# Changing a nanobody against a MarR family regulator

The target is a MarR family winged helix-turn-helix transcriptional regulator from Eubacteriales: MNTENNATPSIRQAGRLIAYTSHQISRALDACIAAEVHPDLTGMRGLVLGHIVRTVQSGQPLYQRDLEECFRIRRSSVTAMLKAMESAGFITRTPVSQDARLKSLAPTVKGLACYESLERCIAAFERQLRDGVTQADLNALIKTLERLRQNAGTALQRQGAPAQGTNHKE

The starting nanobody, numbered sequentially along its chain: QVQLVESGGGLVQAGGSLRLSCVVSGSISNYALMGWYRQAPGKQRELVAAIFSNNLTIYVDSVKGRFTISKDNAKKTVYLQMNSLKPEDTADYFCNLRKSESAFDQVWGQGTQVTVSS

Computed backbone of the complex, before any changes:
Amino acid sequence: MNTENNATPSIRQAGRLIAYTSHQISRALDACIAAEVHPDLTGMRGLVLGHIVRTVQSGQPLYQRDLEECFRIRRSSVTAMLKAMESAGFITRTPVSQDARLKSLAPTVKGLACYESLERCIAAFERQLRDGVTQADLNALIKTLERLRQNAGTALQRQGAPAQGTNHKE
Amino acid sequence: QVQLVESGGGLVQAGGSLRLSCVVSGSISNYALMGWYRQAPGKQRELVAAIFSNNLTIYVDSVKGRFTISKDNAKKTVYLQMNSLKPEDTADYFCNLRKSESAFDQVWGQGTQVTVSS
């Protein structure tokens, strides 16, 4: 028996269920971040702050152009986001002397403190999200999601789209 | 596990200087971030200064130009030079080392008290 309810897809439509679930999880996480960390660090900005901190902690320089590649975001969108994050005091952007378009990125003290709060908030959220889920079920879920991601990537290639990587470096 | 021992705190007159030391039981070259935090009575602990493995330094605005963080890998030590001290700098000062972005990879010292009298 097929259901016509597209708001909560059935288990026979695993891809739609994953998309619905992902949206709901993102909304819940953003609400927690806005309440417990900072309203300006939801969504992409939180991810970018984390990437900046981790890259600098690894001893590697990070430039604005690297974010365009890493997150697959247009340059204008990256520039606007980074200007807002700099204005809010989370990061600095420093031109390289030979090419002002090449901006070196670093966290501020505020940015680093917010990153630490963000990490604690995410860890707590993940524990709550996993309530009632055994480690065996979680391991099976992760394995299955990796296969589905690979299959979706293959389907995308058949349509002639450029290859894309999922870049989760948190 | 690695242990941190802070020293160099004490009582000092406003305008004076102190140098805090954080001696580490193991190599500090394995740590991505080394920092000094402070906590005044009734307030939350705050990051004051940090130095990354590549020697990039960051400071909270209230101490810029007065405080300098440094490290000496050979001596396994992280320093905080505090000049032009003010009564509002009075706090417990804590050394912190971090290997990664995870809270589980942090190591804290026991703290050293700094009191700045007016």

All structures and binding effects here are a model's predictions, not measurements.

## Trial 1: Leu56Asn + Arg98Leu

The binder's CDR2 Leu56 grazes target Val56 and Ala106, while its CDR3 Arg98 forms a salt bridge with target Glu116. Predicted effect on the binder's hold: much looser than the starting sequence's. No reliable pose emerges. Losing the charge pair may matter, but the two changes cannot be separated.

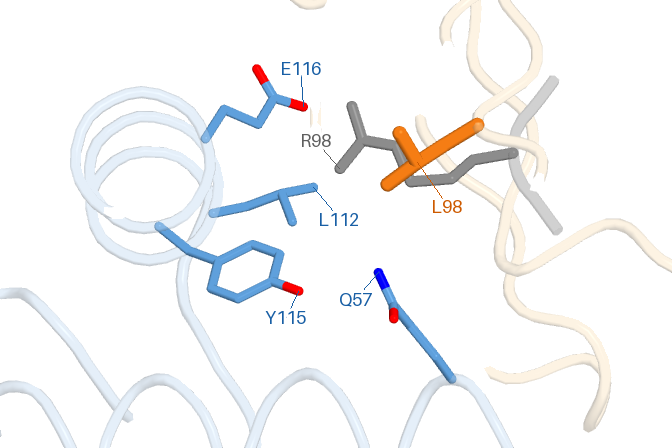
Arg98Leu near target Leu112, Tyr115 and Glu116, with the old side chain gray, the new one orange and target residues blue. Throughout, dashed lines are the polar contacts of just the one model drawn; some don't hold up in repeat predictions, and the text doesn't count them.

## Trial 2: Ile58Leu

Ile58, in CDR2, rests against target Val109 and Leu112. Modelled engagement wanes sharply, leaving no dependable pose. Leucine is similarly hydrophobic but branches farther from the backbone, so shape probably matters here.

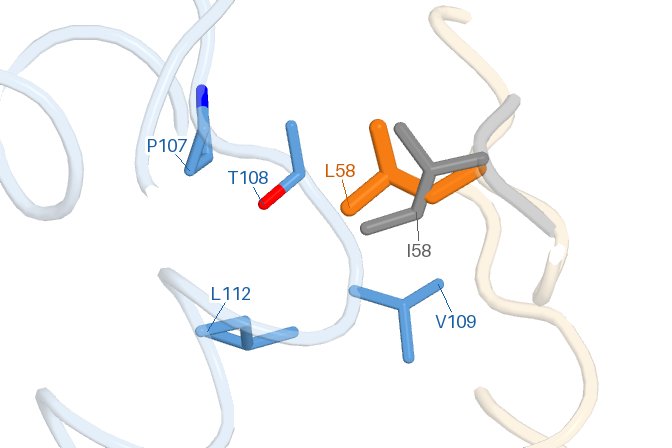
Ile58Leu beside target Val109 and Leu112.

## Trial 3: Leu33Phe + Leu56Tyr

In the binder, CDR1 Leu33 contacts target Leu112, and Leu56 brushes target Val56 and Ala106. Calculations indicate that the pair strongly disfavors complex formation. The variant cannot be placed with confidence, and either ring could be too bulky.

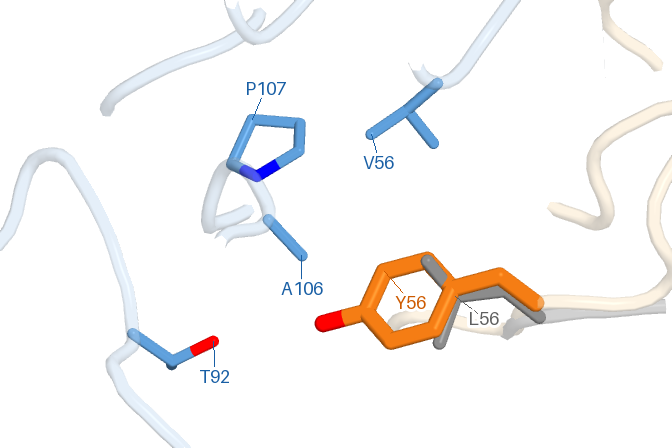
Leu56Tyr near target Val56, Ala106 and Pro107.

## Trial 4: Phe52Glu

The CDR2 ring of Phe52 lies against target Val56 and Gln57. With glutamate, the predicted hold is much looser. No convincing pose remains, plausibly because a charge is costly to bury against valine.

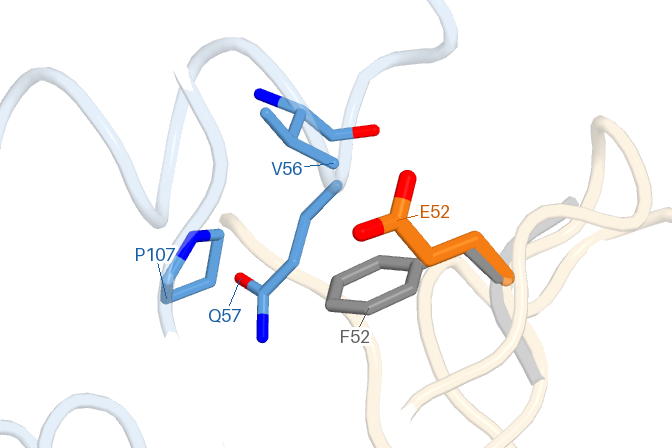
Phe52Glu, laid onto the earlier design's pose, with target Val56 and Gln57.

## Trial 5: Phe52Asn

Asparagine now replaces the same ring beside target Val56 and Gln57. Computed engagement falls steeply, and the pose is uncertain. Asparagine is neutral, so the trouble seems to extend beyond charge to the loss of the ring's packing.

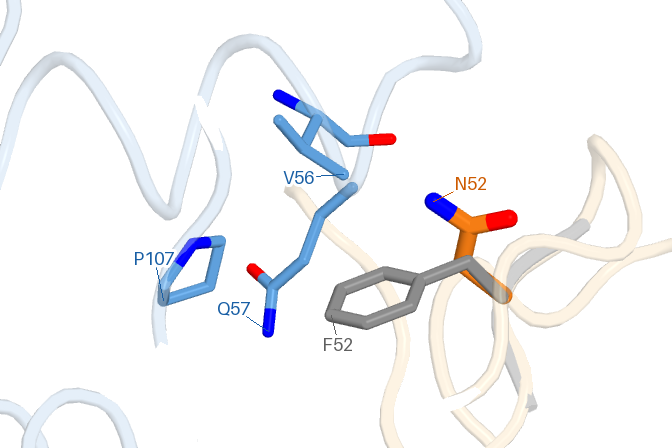
Phe52Asn, laid onto the earlier design's pose, with target Val56 and Gln57.

## Trial 6: Glu101Trp

Glu101, in CDR3, leans on target Arg54. Tryptophan is calculated to disfavor complex formation. There is no trustworthy pose to inspect, but the large indole ring may be hard to accommodate.

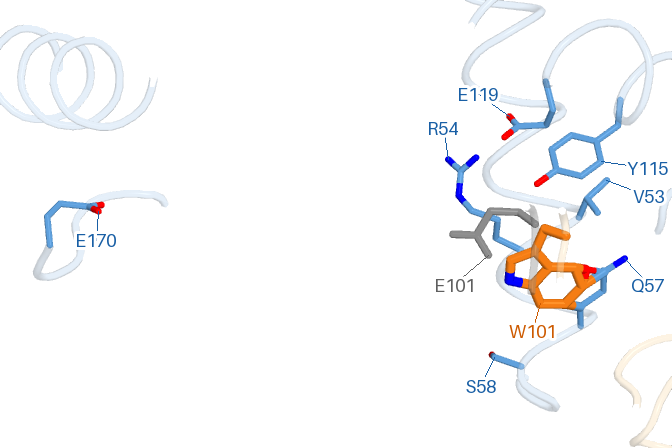
Glu101Trp near target Arg54, Gln57 and Tyr115.

## Trial 7: Ile58Trp

This change alters the binder's Ile58 contact with target Val109 and Leu112. The predicted hold is far looser, with no settled pose. Since leucine also fares badly, this helical patch appears to suit isoleucine's particular shape.

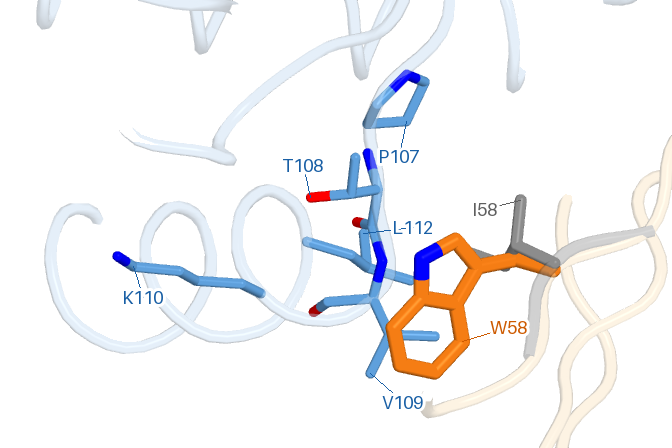
Ile58Trp, laid onto the earlier design's pose, with target Val109 and Leu112.

## Trial 8: Leu33Asn + Glu101Thr

The binder's Leu33 touches target Leu112, and its Glu101 touches target Arg54. Modelled engagement intensifies, and this variant becomes the parent sequence. Asn33 hydrogen-bonds to target Gln57, while Thr101 keeps the contact with Arg54. Pairing two amides is a plausible gain, though neither change can be credited alone.

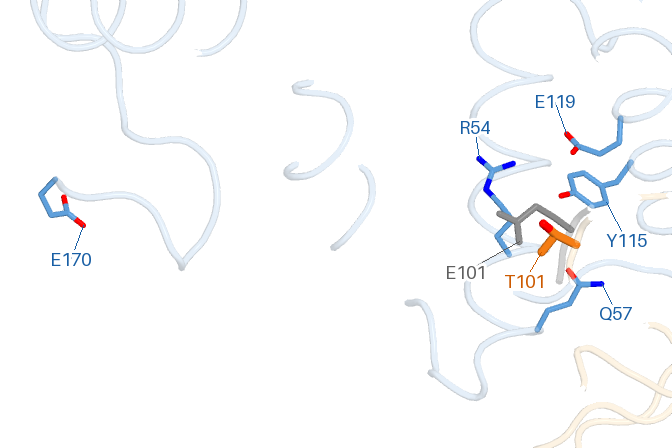
Glu101Thr near target Arg54, Gln57 and Tyr115.

## Trial 9: Phe52Leu + Phe104Tyr

The binder's Phe52 meets target Val56 and Gln57, and its CDR3 Phe104 meets target Ala123. Calculations strongly disfavor this complex relative to the parent sequence's, and yield no reliable pose. Earlier trials cast suspicion on position 52, but tyrosine's added hydroxyl could contribute.

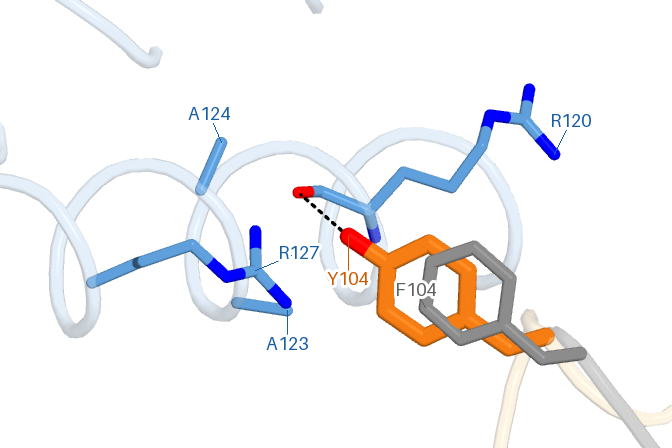
Phe104Tyr near target Arg120, Ala123 and Arg127.

## Trial 10: Ala103Val

Ala103, in CDR3, only just reaches target Glu116. The predicted hold is tighter with valine, which joins the parent sequence. Val103 nestles against target Tyr115, Glu116 and Glu119, and its backbone hydrogen-bonds to target Arg120. The extra methyl groups probably fill space along this helix, where even glutamates offer nonpolar carbons. Elsewhere, binder Leu56 settles against target Ala106, and binder Arg98 comes close to the like-charged Arg120.

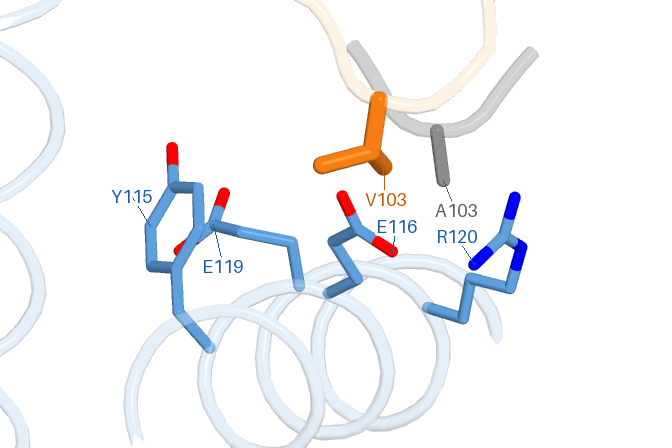
Ala103Val among target Tyr115, Glu116, Glu119 and Arg120.

## Trial 11: Thr101Trp

The binder's Thr101 sits against target Arg54. With tryptophan, computed engagement weakens greatly. Trp101 lies on target Gln57 instead, binder Asn33 loses its hydrogen bond to that residue, and binder Leu56 leaves target Val56 and Ala106. The bulky ring seems to disturb neighboring contacts, consistent with trial 6.

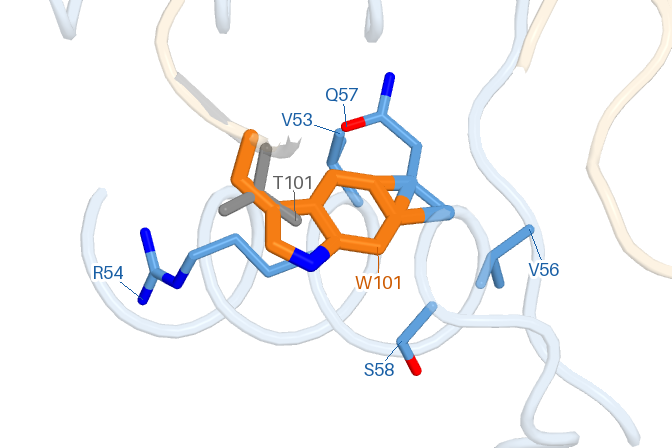
Thr101Trp near target Arg54, Val56 and Gln57.

## Trial 12: Ser53Arg

Ser53, in CDR2, skims target Gln57, Ser58 and Gly59. Calculations indicate that arginine favors complex formation, and it is carried into the parent sequence. Arg53 hydrogen-bonds to the backbone of target Ser58, at the end of a helix. A long hydrogen-bond donor probably reaches what serine cannot.

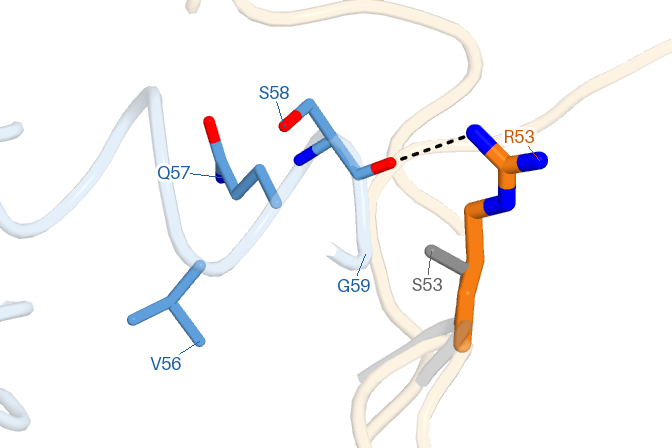
Ser53Arg beside target Gln57, Ser58 and Gly59.

## Trial 13: Phe52Ile + Tyr59Ile

The binder's Phe52 presses on target Val56 and Gln57, while its CDR2 Tyr59 grazes target Val109. The predicted hold is much looser, and no credible pose emerges. Isoleucine may be a poor substitute for the flat Phe52 ring, although the second change clouds that inference.

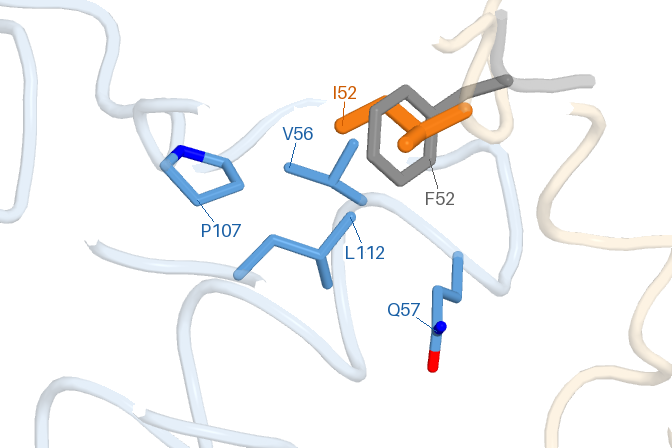
Phe52Ile, laid onto the earlier design's pose, with target Val56 and Gln57.

## Trial 14: Tyr59Ser

Here the binder's Tyr59, marginally in contact with target Val109, changes alone. Modelled engagement persists about unchanged, and the parent sequence keeps tyrosine. Ser59 also just brushes Val109, suggesting that the ring contributes little. Binder Val60 loses its packing on Val109, and binder Arg98 its packing on target Glu116, without evident cost.

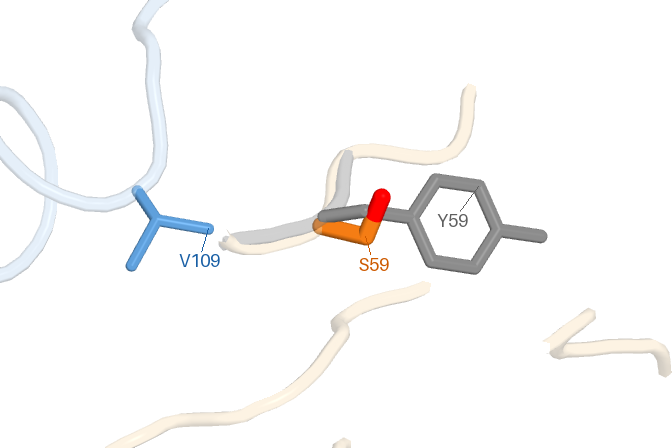
Tyr59Ser beside target Val109.

## Trial 15: Arg53Lys

The binder's Arg53 hydrogen-bonds to the backbone of target Ser58. Lysine is calculated to be roughly neutral toward complex formation, so arginine stays. Lys53 preserves that bond and rests against target Ser58 and Gly59. Either long, positively charged donor appears to serve.

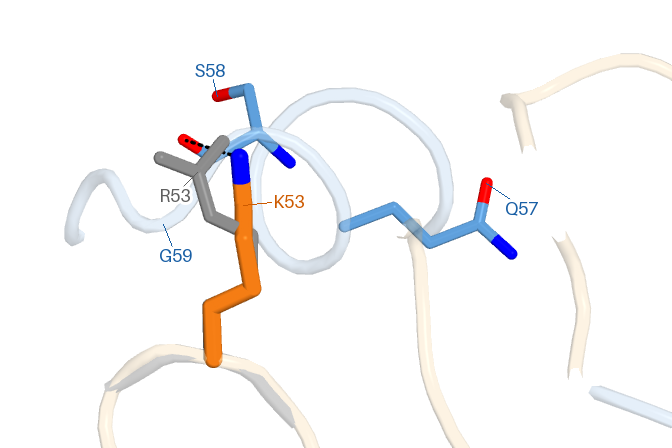
Arg53Lys beside target Gln57, Ser58 and Gly59.

## Trial 16: Phe104Trp

The binder's Phe104 lies on target Ala123. With tryptophan, the predicted hold is neither clearly tighter nor looser, and the parent sequence is retained. Trp104 leans on target Arg120 instead, apparently trading one contact for a comparable one.

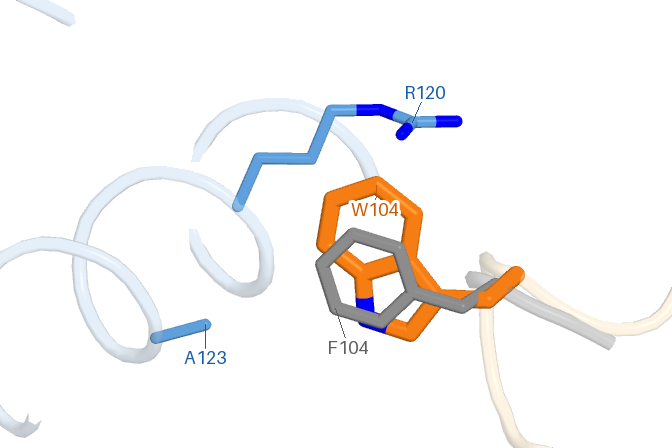
Phe104Trp near target Arg120 and Ala123.

## Trial 17: Ala32Leu + Phe52Leu

The binder's CDR1 Ala32 touches target Gln57, and its Phe52 touches both Gln57 and target Val56. Computed engagement wanes sharply, with no dependable pose. Phe52Leu is shared with trial 9, making it the likelier cause, but Leu32 might also crowd Gln57.

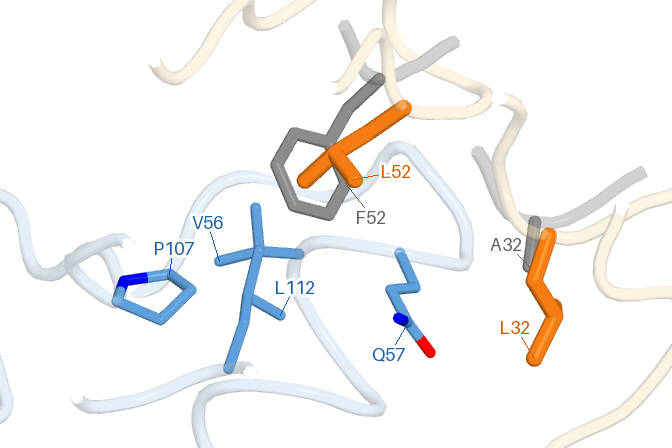
Ala32Leu + Phe52Leu near target Val56 and Gln57.

## Trial 18: Phe52Trp

A larger aromatic replaces the binder's Phe52 against target Val56 and Gln57. Calculations indicate that it strongly disfavors complex formation, and the pose is unresolved. Aromatic character alone seems insufficient, and the site probably fits phenylalanine's size and shape closely.

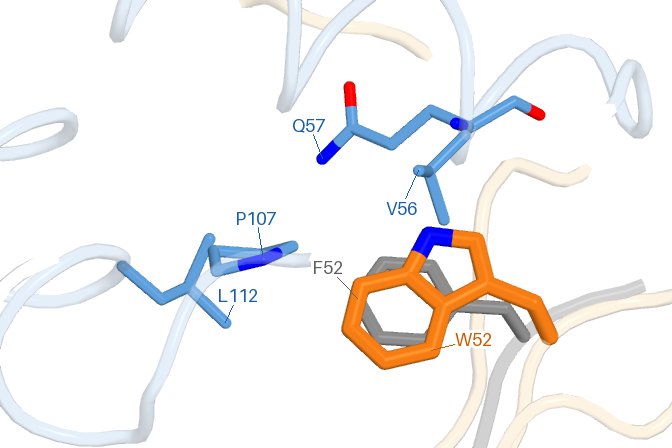
Phe52Trp, laid onto the earlier design's pose, with target Val56 and Gln57.

## The resulting design

The best design carries Leu33Asn + Ser53Arg + Glu101Thr + Ala103Val. It is predicted to bind far better than the starting nanobody, with moderate confidence in the modelled interface.

Its sequence: QVQLVESGGGLVQAGGSLRLSCVVSGSISNYANMGWYRQAPGKQRELVAAIFRNNLTIYVDSVKGRFTISKDNAKKTVYLQMNSLKPEDTADYFCNLRKSTSVFDQVWGQGTQVTVSS

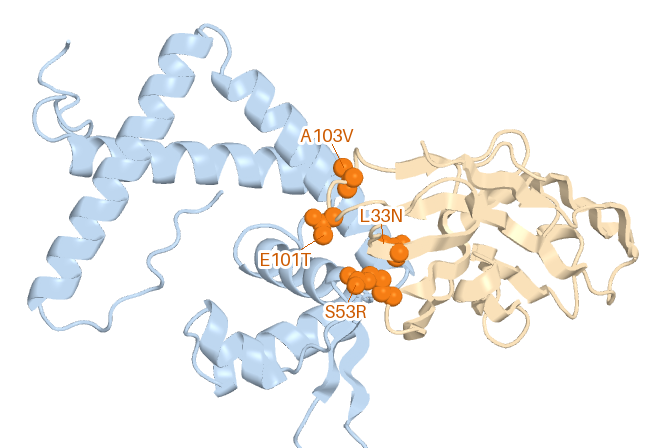
The whole final complex, with the target pale blue, the binder pale orange and side chains that differ from the start as orange spheres.

## What this target wants from a binder

The predictions favor two closely fitted hydrophobic contacts: binder Phe52 on target Val56 and Gln57, and binder Ile58 on target Val109 and Leu112, where framework Leu47 also packs. Every variant replacing Phe52 or Ile58 fares far worse in the model, even with similar side chains.

Around these, the predictions favor a long, positive donor at binder position 53 for the target's Ser58 backbone, and a compact valine at 103 against target Glu116 and Glu119. Binder Asn33, bonding to target Gln57, and Thr101, against target Arg54, are supported as a pair. The salt bridge from binder Arg98 to target Glu116 seems worth keeping, though it is never tested alone.

Binder position 59 tolerates serine and 104 tolerates tryptophan, without predicted gain. The predictions argue against tryptophan at 101, against introducing rings at 33 and 56 together, and above all against reshaping the side chains at 52 and 58.